Side-chain replacements in a minibinder against a UTP25 C-terminal domain

The binder covered exposed strands, and the helices and loops beside them, on a UTP25 C-terminal domain-containing protein from Mesangiospermae. This surface offered backbone for hydrogen bonding and hydrophobic side chains bordered by basic ones. All structures and effects on binding were computed rather than measured.

Target sequence: MLSLSRCNLFSLQVFPKIKDSIQGGIMLCISSYFEFVRLRNFLKSQEALFCLLGEYTKQSDISRGRVWFFQGQRKIMLYTERAHFYHRYKIRAIQKLIIYSLPERKEFYPEIVNMLEGSQNMSCTVLFSRFDQFRLERIVGSASAKRMITSEKGVFVFC

Starting binder, 64 residues: MVFIEADEEQYEKILDRGFIDLDDDDDEEVSRLLAPIRAARRRGSPFGRANGRPVVVAFRLVRR

In the starting design, the binder's first strand paired with target G154, V155 and V157, while its second ran between target segments C124–F128 and G154–F158. Each mutant was made from and compared with the reference, the best design up to that point.

The mutant E8Q/R63N altered helical E8, which lay against target Q13, and tail residue R63, which hydrogen-bonded to the backbone of target L4, E152 and K153. The pair was predicted to be tolerated, and the reference stayed. Q8 added a hydrogen bond to Q13, while N63 exchanged E152 and K153 for target S3 and S5, perhaps an even trade.

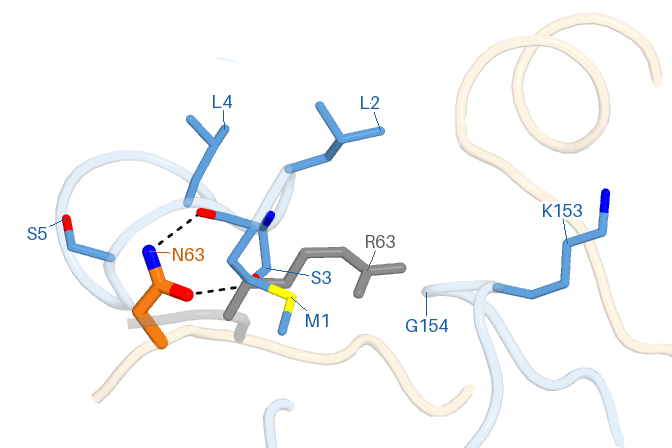
R63N, with the old side chain in gray, the new in orange, and target residues including S3, L4, S5 and K153 in blue. Throughout, dashed lines are the polar contacts of just the one model drawn; the text follows the consensus of the predictions, so the two can differ.

D7Q replaced a loop aspartate that formed a salt bridge with target K153. It was expected neither to help nor to hurt and was not retained. Q7 still rested against K153, suggesting that the charge pairing was dispensable.

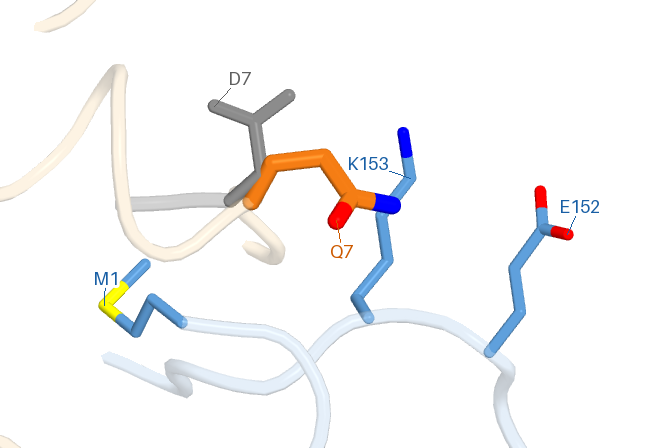
D7Q beside target M1, E152 and K153.

E8R reversed the charge of the helical residue touching target Q13. Predicted to be advantageous, it became the reference. R8 had no stable target contact, but the interface rearranged: binder loop G18–L22 displaced the first strand along target G154–C159, with binder F19 against target R147 and F158. Any benefit thus appeared indirect, and the earlier glutamine mutant suggested that removing the negative charge was not enough.

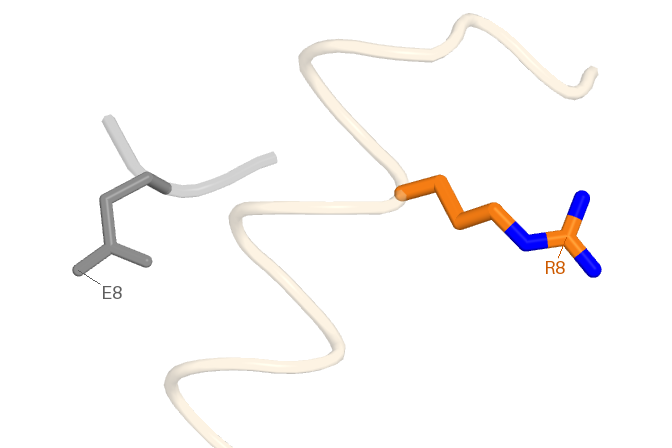
E8R, with the old binder overlaid on the new pose and no target residue near enough to draw.

F3M changed a first-strand residue that now had no consistent target partner. The replacement was predicted to be damaging. M3 packed against target R147, M148, F156 and F158, and the first strand paired again at the expense of the contacts of binder G18 and F19. The new contacts apparently did not repay those lost.

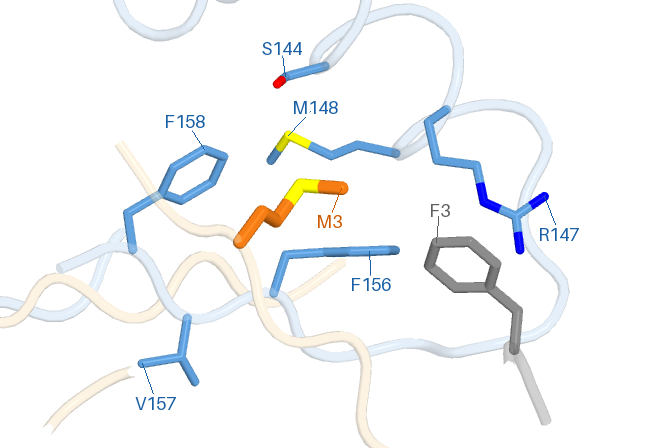
F3M near target R147, M148, F156 and F158, with the old binder overlaid on the new pose.

D21S/V62R changed two loop residues. D21 had formed a salt bridge with target R147 and touched K153 and F156, while V62 had sat against target S5, R6, F128 and S129. The mutant was expected to hurt greatly, and no reliable pose emerged. Losing the salt bridge or placing arginine beside target R6 could each have been responsible.

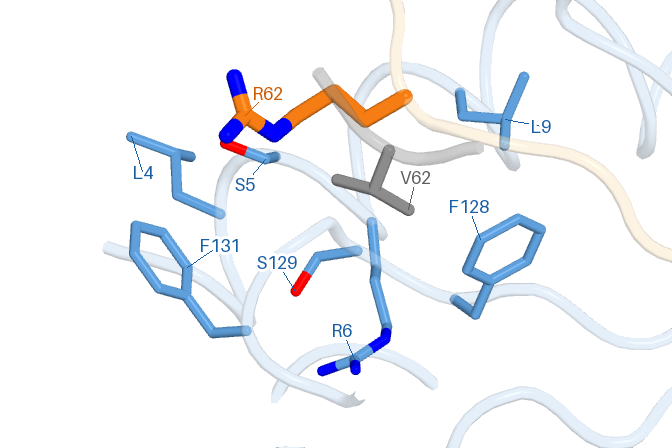
V62R among target S5, R6, F128 and S129.

In G18L/I20L, the original loop residues made backbone hydrogen bonds to target C159 and V157, respectively, and I20 also packed against V157. This combination was predicted to be severely damaging. The pose shifted, neither leucine held a target contact, and binder D21 lost its salt bridge. The loop may have needed the flexibility of glycine or the strand-favoring branch of isoleucine.

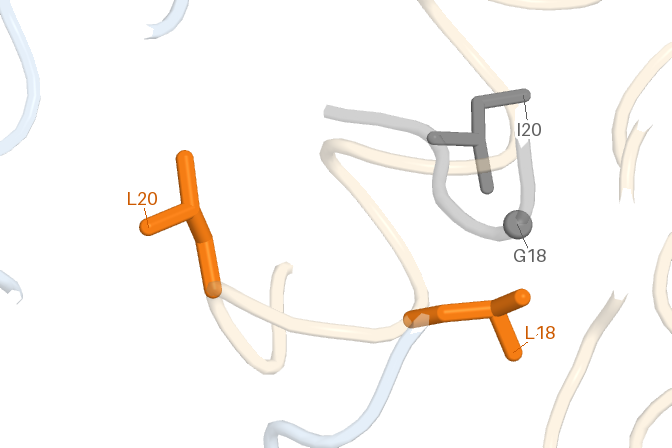
G18L/I20L, with the old binder overlaid on the new pose and no target residue near enough to draw.

A40G removed a methyl group from the second helix, at a position without steady target contact. It was expected to hurt substantially. G40 made no contact either, but binder G18, D21 and R53 lost polar links to the target. Glycine may have loosened a helix that supported these loops.

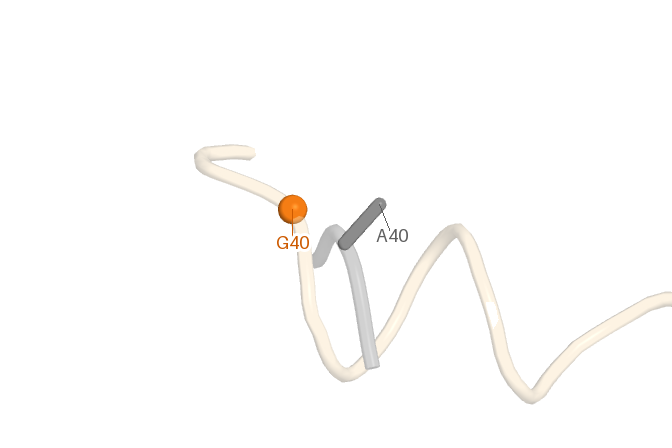
A40G, with no target residue within drawing range.

F47M/L61V altered loop residue F47, which contacted target Y109, I139, V140 and F158, and second-strand L61, which lay against target F128–R130 and G154. The mutant was predicted to be highly damaging. In a shifted pose, M47 kept the hydrophobic partners but lost the hydrogen bond to Y109, and V61 no longer reached S129 or R130. Poorer packing at either site was a plausible cause.

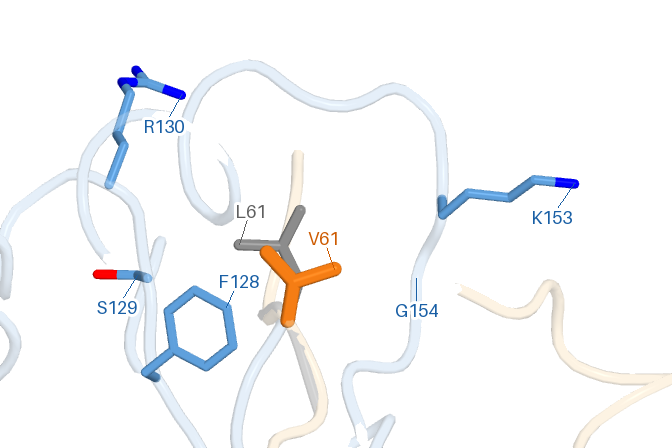
L61V beside target F128, S129, R130 and G154.

V56Y enlarged a second-strand residue whose backbone paired with target C124. Tyrosine was predicted to be tolerated but was not carried forward. It kept that pairing, added a backbone bond to target M122, and touched target S123 and V157. The site seemed to have room for a ring without rewarding it.

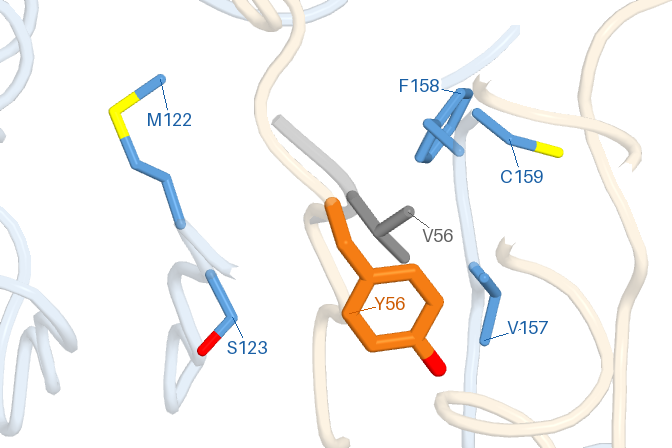
V56Y near target M122, S123 and V157.

L22W/L61F put aromatic residues in place of L22, whose backbone paired with target G154 and V155, and L61, which packed beside target F128–R130 and G154. Together they were expected to hurt. F61 kept its partners and reached target I149, whereas W22 disengaged and binder G18 and F19 lost contacts. Disruption of the loop seemed the likelier cause, although neither replacement was tested alone.

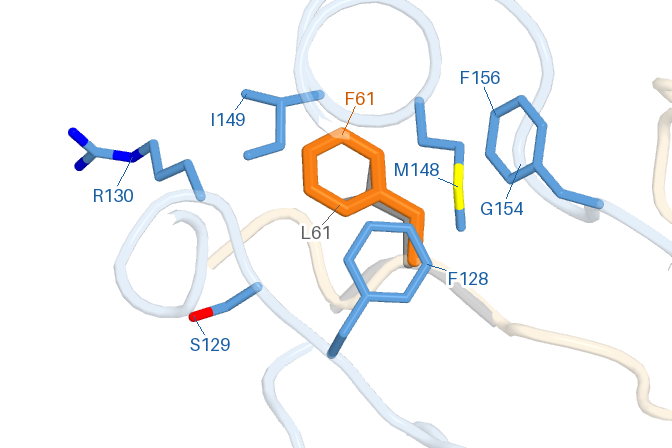
L61F among target F128, R130, I149 and G154.

R53W replaced a loop arginine that hydrogen-bonded to the backbone of target G118 and leaned on M122. It was predicted to be strongly damaging, and the binder could not be placed with confidence. A rigid indole probably could not reproduce the long, flexible polar reach of arginine.

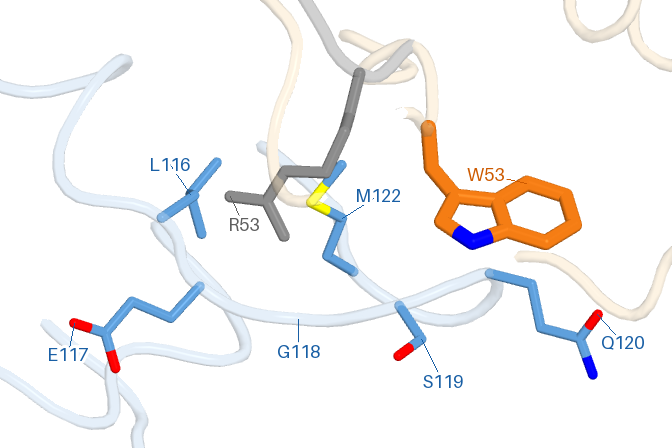
R53W beside target L116, G118 and M122.

L22V/R49M changed the loop residue paired with target G154 and V155, along with an arginine that only grazed target V113 and N114. The mutant was expected to hurt badly. M49 remained marginal, while V22 lost the pairing and binder G18 and F19 lost contacts. As with tryptophan, this hinted that the loop arrangement favored leucine at position 22, though R49M may have contributed.

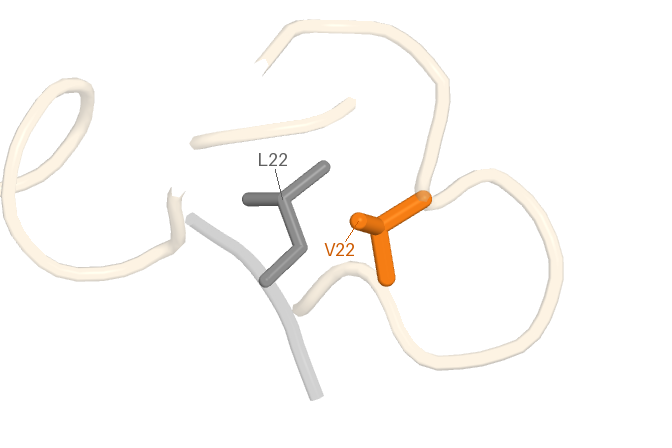
L22V, with the old binder overlaid on the new pose and no target residue within drawing range.

F19E/R41M replaced F19, which rested on target R147 and F158, and second-helix R41, which had no stable partner on the target. The pair was predicted to be damaging. The pose moved, E19 lay against target N121, M41 met target C159, and binder G18 and I20 lost their backbone pairing. A carboxylate was probably a poor substitute for a ring next to F158.

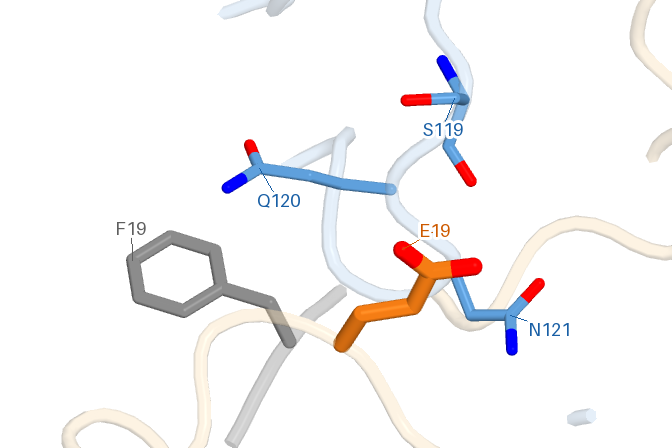
F19E near target S119, Q120 and N121, with the old binder overlaid on the new pose.

R64S shortened the binder's last residue, which paired with the backbone of target L4 and touched S5. It was predicted to be very damaging. S64 only brushed target S5 and R130. The tail may have lost an anchor, although so local a change did not readily explain the size of the effect.

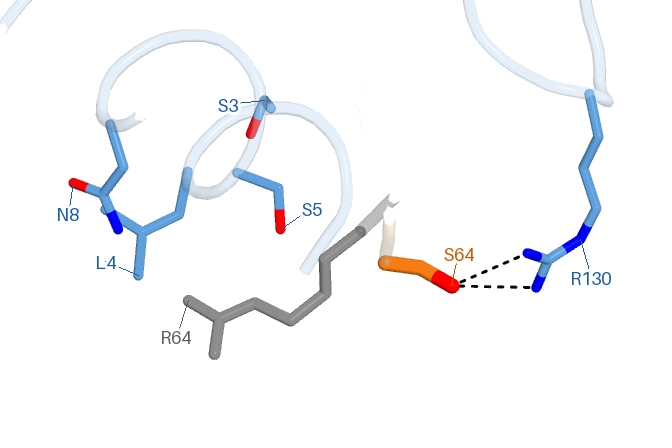
R64S near target L4, S5 and R130.

D27R reversed the charge of a loop residue salt-bridged to target K17. This was expected to hurt severely, and the complex had no dependable pose. Turning attraction to K17 into repulsion was the simplest explanation.

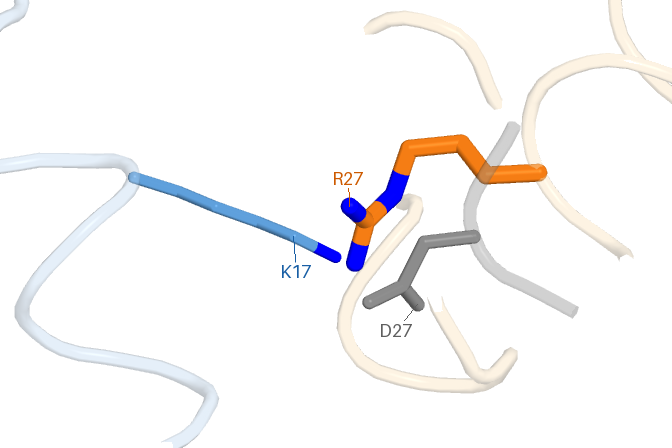
D27R beside target K17, with the mutant overlaid on the earlier design's pose.

A6L/V55M enlarged first-strand A6, then without a steady target contact, and loop residue V55, which touched target L116, M122 and S123. The mutant was predicted to be highly advantageous and became the reference, with E8R retained. The pose shifted and the first strand returned in place of the loop, with binder L6 bonding to the backbone of target G154 and V155, and binder V2 to that of target C159. M55 exchanged L116 for target V113. Leucine may have steadied the strand and methionine may have fitted its hydrophobic patch better, but their contributions were not separated.

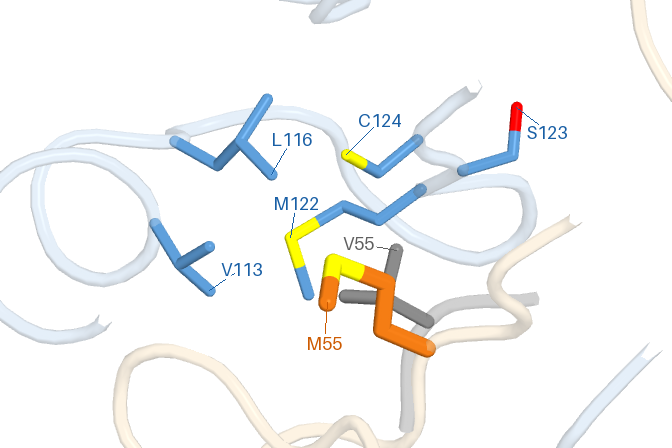
V55M among target V113, L116, M122 and S123.

P54A/M55V replaced a loop proline in glancing contact with target M122 and reverted the methionine lying against target V113, M122 and S123. The combination was expected to hurt considerably. A54 still only skimmed M122, and V55 went back from V113 to target L116. This was consistent with a useful role for methionine, but losing the rigidity of proline could also have mattered.

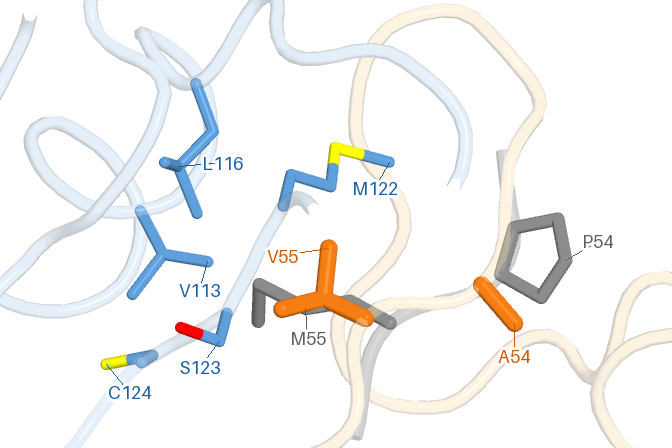
P54A/M55V near target V113, L116, M122 and S123.

F3I/R60L changed one residue in each strand. F3 had packed against target F156 and F158, while R60 had touched target L9 and T125 and hydrogen-bonded to Q13. The mutant was predicted to be severely damaging. I3 lost F156. L60 kept its backbone pairing and gained target L127 and V155, but neither it nor binder R8 hydrogen-bonded to Q13. Added hydrophobic contact apparently could not offset the aromatic and polar losses.

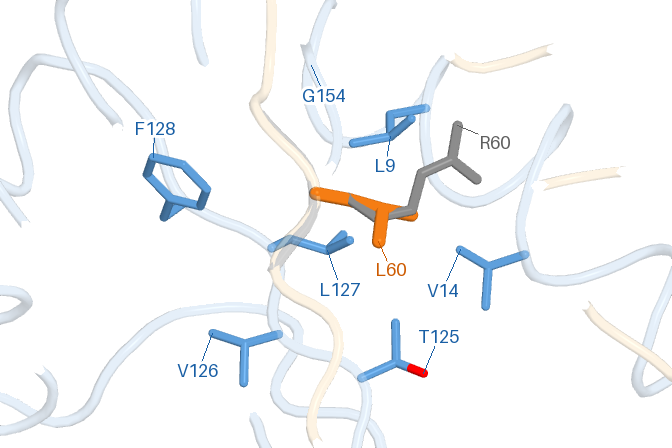
R60L among target L9, T125, L127 and F128.

The best design was A6L/E8R/V55M, which had a confidently modelled interface and was predicted to bind far better than the start.

Final sequence: MVFIELDREQYEKILDRGFIDLDDDDDEEVSRLLAPIRAARRRGSPFGRANGRPMVVAFRLVRR

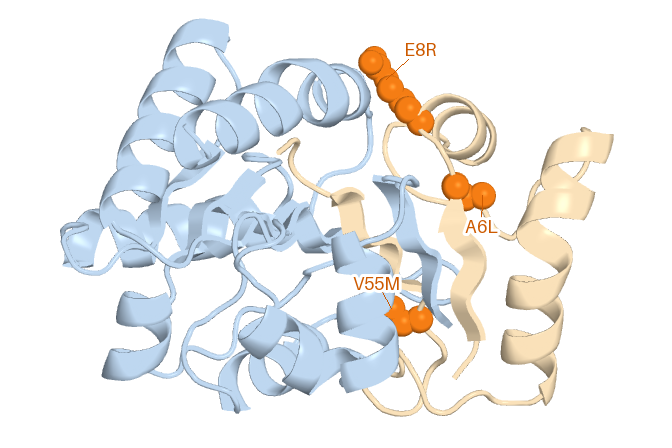
The final complex, with the target in pale blue, the binder in pale orange and the side chains that differ from the start as orange spheres.

Overall, the predictions favored a binder that paired its backbone with the target's strands, using positions 2, 4 and 6 along target G154–C159 and positions 56–62 between that segment and C124–F128. Large hydrophobic side chains accompanied this pairing: binder F3 on target F156 and F158, binder F47 and the unvaried F59 around target V140 and F158, and binder L61 and V62 on target F128. The best combination had leucine at 6, arginine at 8 and methionine at 55, the last reaching target V113 and M122. It also kept binder R53 beside target M122 and binder R60 as a hydrogen-bond donor to target Q13.

The predictions disfavored arginine at binder position 27 facing target K17, glycine at 40 in the second helix, tryptophan at 53, serine at 64 and loss of the ring at 3. Paired replacements cautioned, less directly, against arginine at 62 and leucine at 60. Many of these results came from the loop-bound arrangement and may not transfer to the final one. Extra contacts alone were a poor guide, particularly when they came at the cost of existing backbone pairing or polar anchors.